# Designing a minibinder against a DUF1990 family protein

The target is a DUF1990 family protein from Chitinophaga.

Target sequence: MNPASPAPEIVPPQLDGVKTNTSYTVRTEHQKAARELYQTARTRLLDVNHWKDISGRQSAVFTLTDSDGHFARRLAREGDLIRISIPGPAAADGQEYDWVQVERIFEASGSHHKTAYIGMRVRPVKAPDKIPEEVSHFFTDDATSSFVVEKRGKLVRASVYGRNEQPNTTVTRLGAVARNLLVWLGALLGFSKMQWKSLVRGILRD

Starting binder sequence: MKVLEDMTPDELIAYAHELKAKGYDVKGEWEGMPDLSDDDAPRDYMKDPDIKEWFIFMLREAIDNHEQ

Modelled complex:
């Protein structure tokens, strides 16, 4: 672990846009309890299909799929997609989803098992309605969210790190879509902070 | 500015209050640890170097969130 920077093997450098950090920490009574909590939290981080269950009833619904968009009833792997559905009025046929790809999962431990961490980095992608032959960097923002669970001694920390978040810079070049997006991002930014706070607490509950 | 890792617990607590007075959201949520409303408890807990390191991370998180 890098004490000056969060999880440098998973959290990318901040170059442009918005940076966010959301975390929660538990101090356990003994190192054994921290090891046990870490293993539970690690599983909860990867168990994307149950993130709503651990976050609470105002949480978005997260659905894990393989790279083709087929529902996956398992823990997340690199290359998987996550479909995100924000709670609200009953969904219509045209309900829009946000999609992200799990682009990296990294695990490490050290210092005679006193330290350990796991990270999962995700990046926005187009919906896999018809799997695109190309996922162009021009259509994918540099924005990422990195989910990290870390243990050191008796402490366990769960965090979500947003990097290079571009509220609407790419969409602004598209004109009319950008006007509606400004209203949408205001709601999403507020929801996103509350969502991640609920998730990191749920990961470490008990 | 002084490197946070070189600060004593007293210096870190004073710096945390300075940031809080400037409107930084210094209180990360911690279960099993006192918040900054009780200065003596953080000082005693920071005798454990692992807790001092995580206190420093909390301060950096507050700075990063505020100064972007």
């Amino acid at each position: 672990m890098n004490p000056a920077s969060p999880a440098p093997e998973i959290v990318p450098p901040q170059l442009d846009g918005v940076k966010t950090n959301t975390s929660y920490t538990v101090r356990t009574e003994h190192q054994k309890a921290a090891r046990e909590l870490y293993q539970t939290a690690r599983t909860r981080l990867l168990d994307v299909n149950h993130w709503k269950d651990i976050s609470g009833r105002q949480s978005a619904v997260f659905t894990l799929t393989d790279s083709d968009g087929h529902f996956a009833r398992r823990l997340a792997r690199e290359g998987d997609l996550i479909r995100i559905s924000i709670p609200g009025p009953a969904a219509a046929d045209g309900q829009e989803y946000d999609w992200v790809q799990v682009e990296r999962i990294f695990e490490a431990s050290g210092s005679h098992h006193k330290t350990a961490y796991i990270g999962m980095r995700v990046r926005p992608v187009k919906a896999p309605d018809k799997i695109p032959e190309e996922v162009s960097h021009f259509f994918t923002d540099d924005a990422t969210s990195s989910f990290v669970v870390e243990k050191r001694g008796k402490l366990v920390r769960a965090s979500v790190y947003g990097r290079n978040e571009q509220p609407n810079t790419t969409v602004t070049r598209l004109g009319a879509v950008a006007r509606n997006l400004l209203v949408w991002l205001g709601a999403l930014l507020g929801f996103s902070k509350m969502q991640w706070k609920s998730l990191v607490r749920g990961i470490l509950r008990d | 500015m002084k490197v946070l890792e070189d600060m004593t617990p007293d210096e870190l607590i004073a710096y945390a209050h300075e940031l809080k007075a400037k409107g930084y959201d210094v209180k990360g949520e911690w279960e099993g640890m006192p918040d900054l409303s009780d200065d003596d408890a953080p000082r005693d807990y920071m005798k454990d170097p692992d807790i001092k390191e995580w206190f420093i991370f909390m301060l950096r998180e507050a700075i990063d969130n505020h100064e972007q």

All structures and binding outcomes here are computed predictions, with no experimental measurement behind them.

1. Problem: The starting binder is the current lead. What follows from changing E to H at position 29, in one of its loops? Solution: The modelled interaction gets weaker. Binder E29 rests against target Y24 and K197, forms a salt bridge with R201 and shares a backbone hydrogen bond with T25. The variant cannot be placed reliably, but histidine lacks the negative charge that probably suits these basic neighbours.

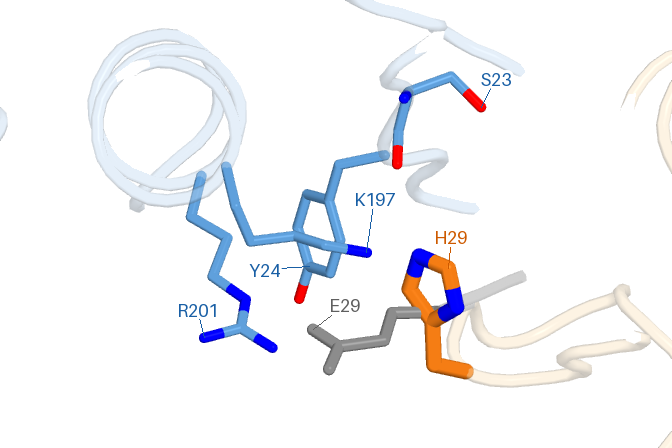
E to H at position 29, overlaid on the lead's pose, with the old side chain gray, the new one orange, and target Y24, K197 and R201 blue. Dashes in these pictures mark polar contacts in a single prediction; only those that persist from model to model count as bonds in the text.

2. Problem: How does the binder fare with M to I at loop position 33? Solution: The edit is predicted to be harmful. Binder M33 lies against target R27, while the variant's placement is uncertain. Flexible methionine may follow the long arginine side chain better than a shorter, branched residue can.

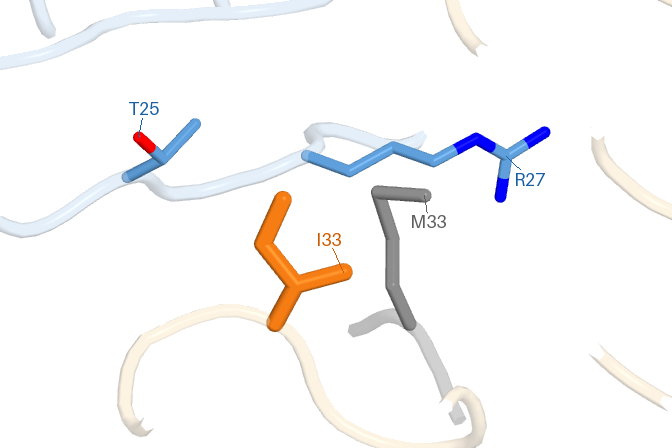
M to I at position 33, with target T25 and R27.

3. Problem: What is the effect of E to L at binder loop position 29? Solution: This variant is inferior by the score, and it has no dependable pose. Leucine could in principle cover target Y24, but it cannot replace the salt bridge to R201, suggesting that hydrophobic contact alone is insufficient here.

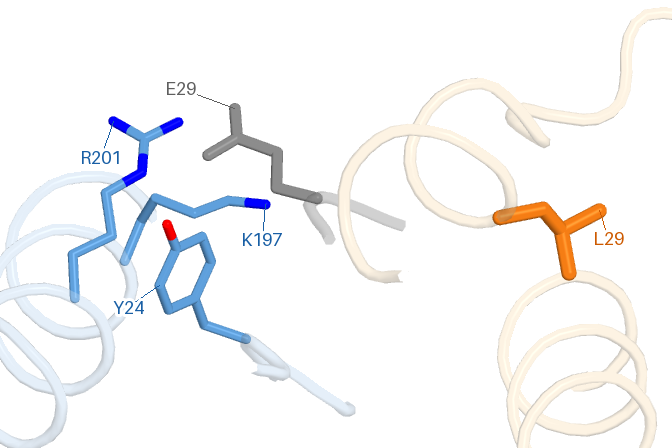
E to L at position 29, overlaid on the lead's pose, with target Y24, K197 and R201.

4. Problem: What happens with I to D at position 51, in the binder's third helix? Solution: The modelled interaction weakens. Binder I51 sits against target R27 and L155, and the new contacts are unresolved. Although aspartate might attract arginine, it probably gives up useful nonpolar contact with the leucine.

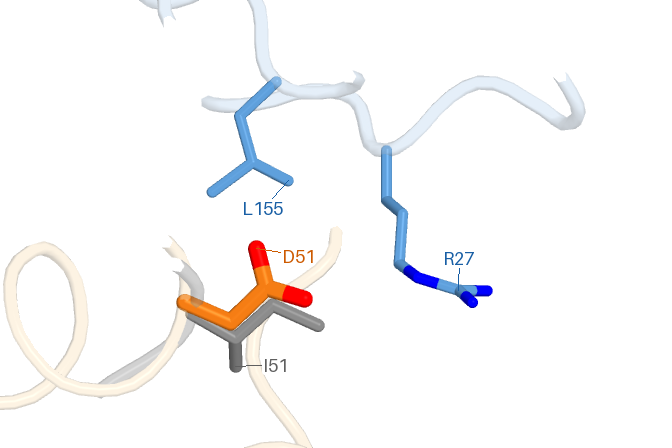
I to D at position 51, overlaid on the lead's pose, with target R27 and L155.

5. Problem: How does E to P at binder loop position 29 compare with the current lead? Solution: It is predicted to be harmful, and no trustworthy pose emerges. Proline removes the charge that pairs with target R201 and may also disturb the backbone hydrogen bond to target T25.

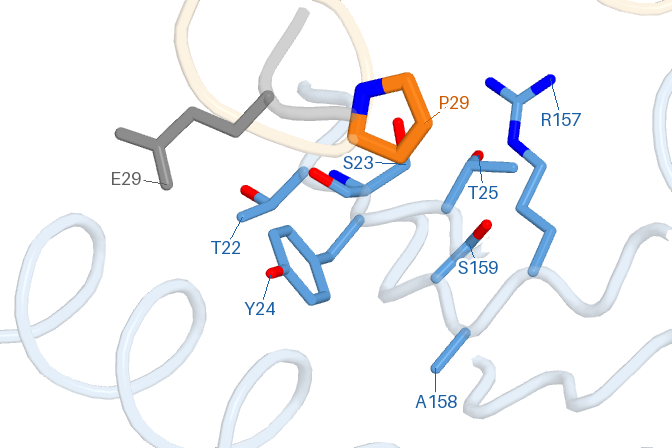
E to P at position 29, overlaid on the lead's pose, with target S23, Y24 and T25.

6. Problem: What does E to Y at the same binder position, 29, do? Solution: The modelled interaction gets weaker. An aromatic ring could conceivably meet target Y24, but the prediction is too uncertain to show this. Like the preceding replacements here, tyrosine offers no negative charge to target K197 and R201.

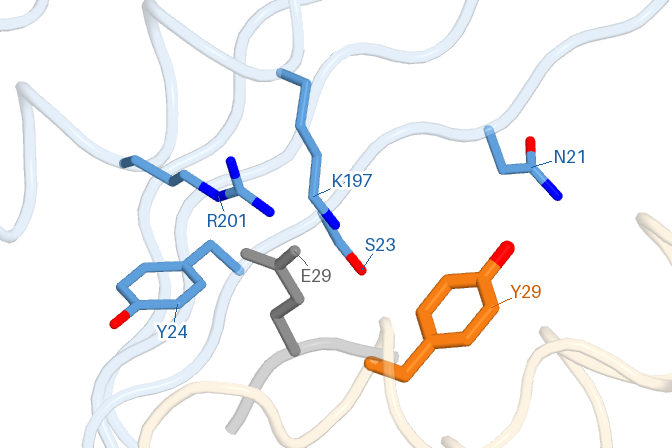
E to Y at position 29, with target Y24, K197 and R201.

7. Problem: What comes of Q to M at position 68, the binder's last residue? Solution: The edit is predicted to be harmless, with about the same result as the starting binder, which remains the current lead. Binder Q68 touches target K19, whereas methionine has no reliable placement. This loose end may contribute little.

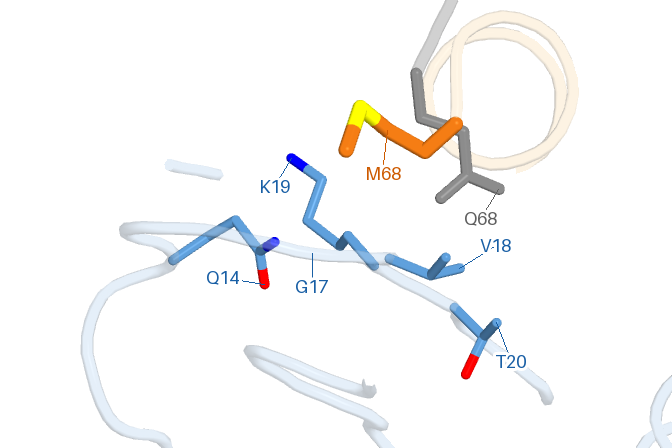
Q to M at position 68, with target V18, K19 and T20.

8. Problem: How does Y to M at position 45, in the binder's second helix, turn out? Solution: The modelled interaction gets stronger, and this variant becomes the current lead. Binder Y45 leans on target R27, while M45 only grazes it. The contacts do not explain the gain, though a slimmer, more flexible side chain may be easier to accommodate.

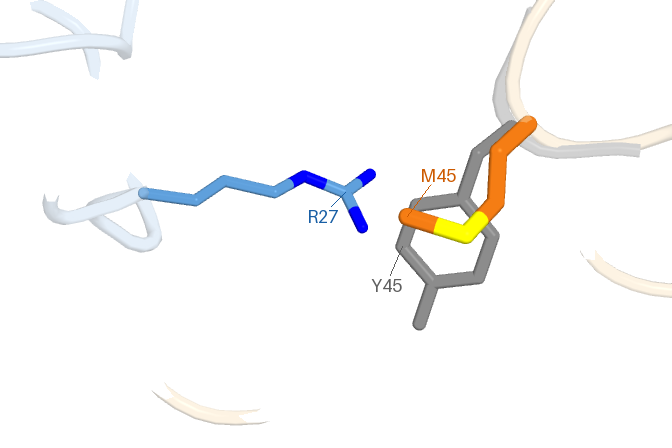
Y to M at position 45, with target R27.

9. Problem: With binder M45 carried forward, what follows from R to K at position 60, in the third helix? Solution: The variant is far inferior by the score. Binder R60 only brushes target A4, and the lysine variant cannot be positioned with confidence. Both residues are positive, and so faint a contact leaves the large loss unexplained.

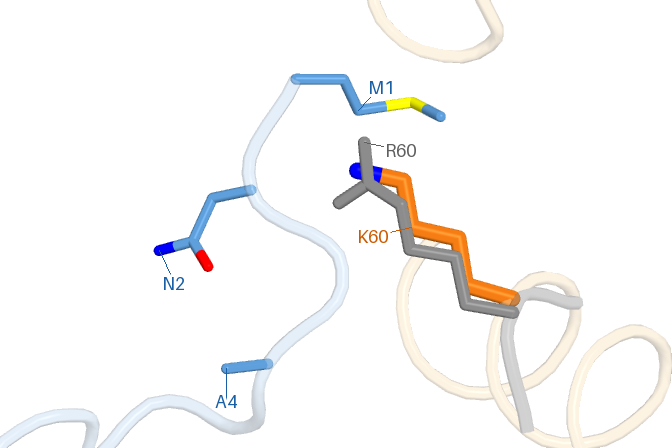
R to K at position 60, with target M1, N2 and A4.

10. Problem: What is the effect of W to F at position 54, in the binder's third helix? Solution: The modelled interaction gets much weaker. Binder W54 rests on T25 in a target strand. The smaller ring may cover this surface less well, although there is no reliable pose to confirm that.

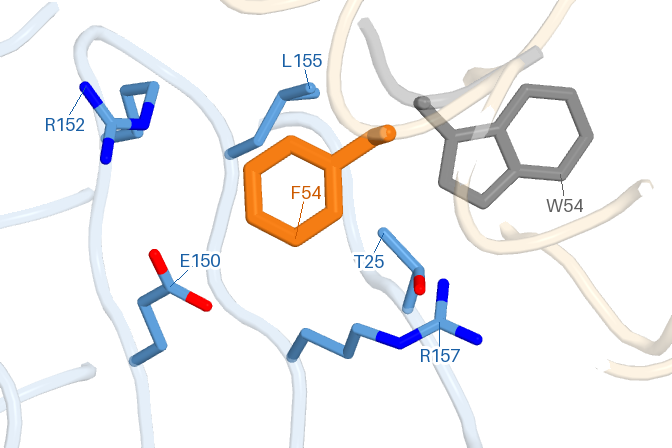
W to F at position 54, with target T25, R152, L155 and R157.

11. Problem: How does the binder respond to E to P at loop position 31? Solution: The edit is predicted to be very harmful. The backbone of binder E31 hydrogen-bonds to that of target T25, and the variant's arrangement is unresolved. Proline has no amide hydrogen and restricts backbone shape, so it plausibly disrupts this strand-like pairing.

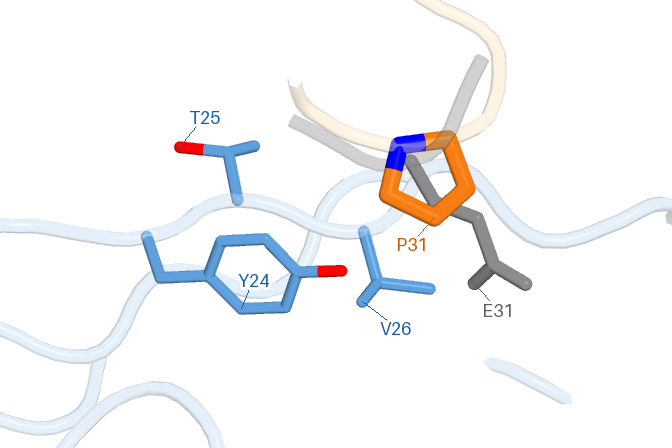
E to P at position 31, with target Y24, T25 and V26.

12. Problem: What does E to Y at loop position 29 do now that the binder carries M45? Solution: By the score, it is far inferior to the current lead. Binder E29 still contacts target Y24, T25, K197 and R201, while tyrosine again yields no dependable pose. Losing the salt bridge to R201 remains a likely cause.

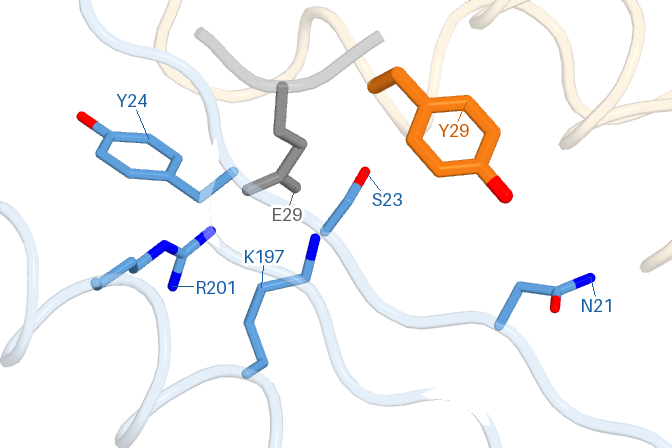
E to Y at position 29, overlaid on the lead's pose, with target Y24, K197 and R201.

13. Problem: What happens with F to E at position 57, in the binder's third helix? Solution: The modelled interaction weakens sharply. Binder F57 lies against target S23 and R157. Glutamate might seem a natural partner for arginine, but no credible pose supports that pairing. The flat ring probably provides packing that a charge cannot replace.

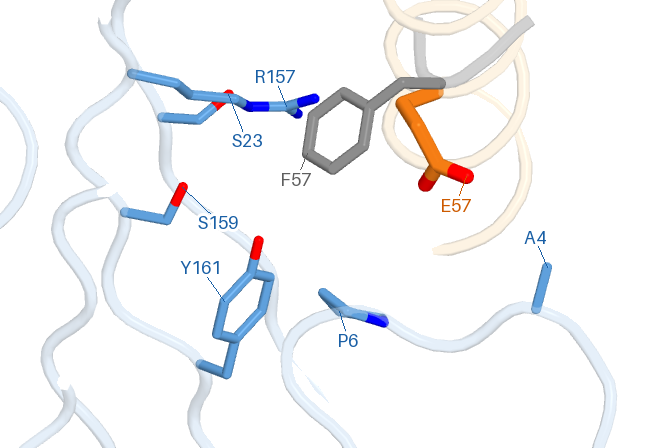
F to E at position 57, with target S23, R157 and Y161.

14. Problem: How does F to W at the same binder position, 57, fare? Solution: This edit is predicted to be very harmful. Tryptophan keeps an aromatic face but may be too bulky for the space beside target S23 and R157. Its placement is uncertain, but the two replacements together suggest that both size and chemistry matter.

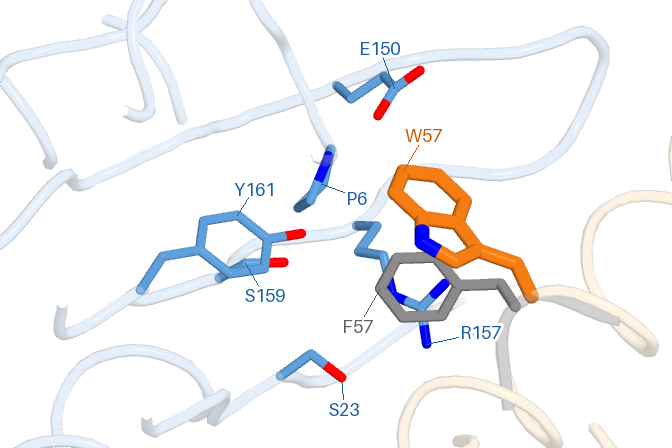
F to W at position 57, with target S23, R157 and Y161.

15. Problem: What comes of P to L at position 42, in the binder's second helix? Solution: The variant is superior by the score and becomes the current lead. Neither residue makes a steady target contact, and the salt bridge from binder E53 to target R157 is lost, so the contacts do not account for the gain. Leucine may support the binder's own helix or core better.

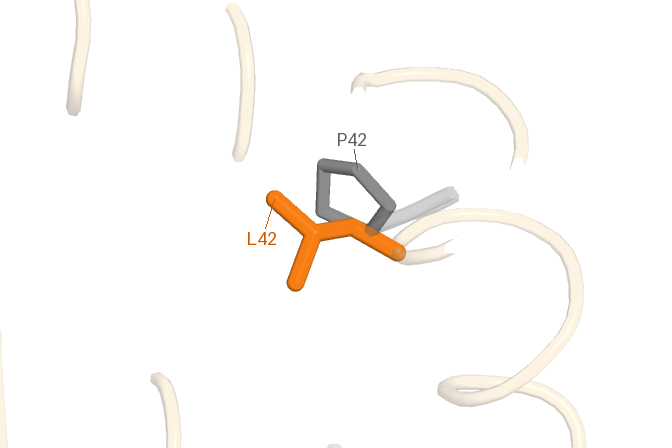
P to L at position 42, with no target residue close enough to draw.

16. Problem: With binder L42 and M45 in place, what follows from W to V at loop position 30? Solution: The edit is predicted to be helpful and joins the current lead. Valine keeps the contact with target T25. Elsewhere, binder M33 gains contact with target L155, binder F57 meets target S23 again, and binder E53 recovers its salt bridge to target R157. Small, beta-branched valine favors an extended backbone and may let the surrounding interface settle more closely.

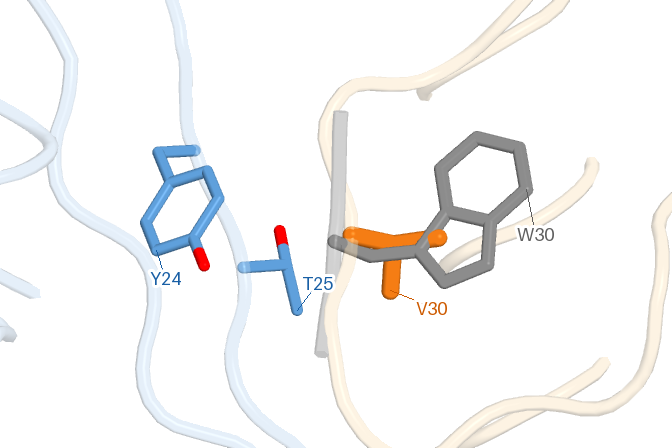
W to V at position 30, with target Y24 and T25.

17. Problem: What does W to F at third-helix position 54 do in a binder carrying V30, L42 and M45? Solution: The modelled interaction gets weaker, so W54 stays. Binder F54 keeps the contact with target T25 and adds L155, but binder M33 loses its own contact with L155. The salt bridge to target R152 also passes from binder D50 to E53. The smaller ring may fit less well overall despite its added contact.

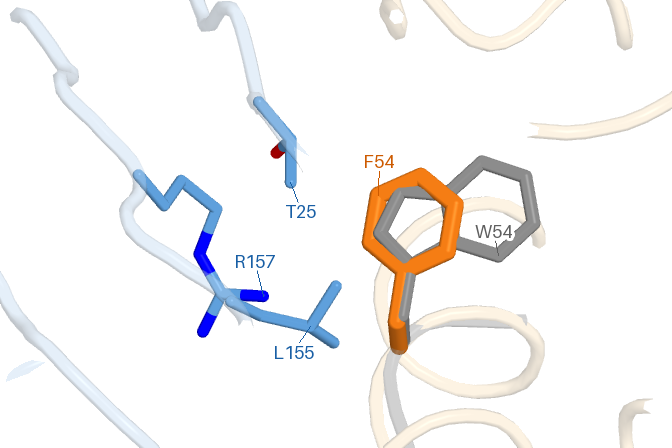
W to F at position 54, with target T25, L155 and R157.

The best design overall is variant 16, combining W to V at position 30, P to L at position 42 and Y to M at position 45. It is far superior to the starting binder by the score, and its interface is predicted with confidence.

Final binder sequence: MKVLEDMTPDELIAYAHELKAKGYDVKGEVEGMPDLSDDDALRDMMKDPDIKEWFIFMLREAIDNHEQ

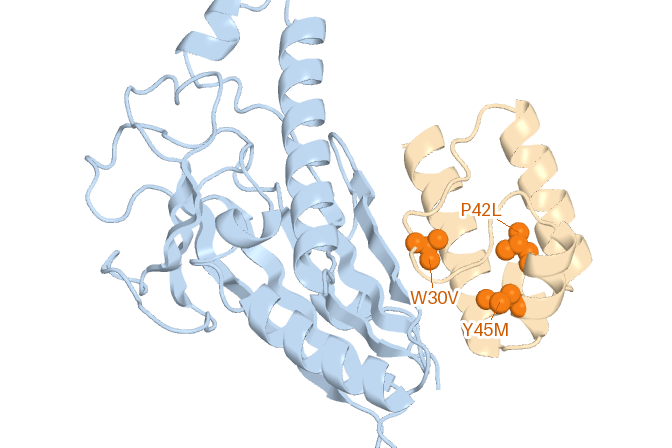
The whole final complex, with the target pale blue, the binder pale orange and the side chains that differ from the start as orange spheres.

Against this target, the predictions favor a binder loop that pairs with a target strand, using the backbones of binder E29 and E31 to hydrogen-bond with target T25 and, for E31, R27. Glutamate is preferred at binder position 29, where it forms salt bridges with target K197 and R201. Compact valine suits position 30, and flexible methionines suit positions 33 and 45 beside target R27. Leucine is favored over proline at binder position 42, without steady target contact.

The binder's third helix supplies the rest of the modelled interface. The predictions favor nonpolar I51 against target L155, large aromatic W54 against target T25, and the medium-sized ring of F57 against target S23 and R157. Binder D50, E53 and D64 pair with target R152, R157 and K19 respectively, while binder E61 and N65 hydrogen-bond to target S23 and N21, although no variant tests these five positions.

The predictions argue against removing the binder's charge at position 29, putting proline at 29 or 31, placing acids at 51 or 57, or changing ring size at 54 or 57. Even the conservative choices of isoleucine at 33 and lysine at 60 are expected to weaken binding.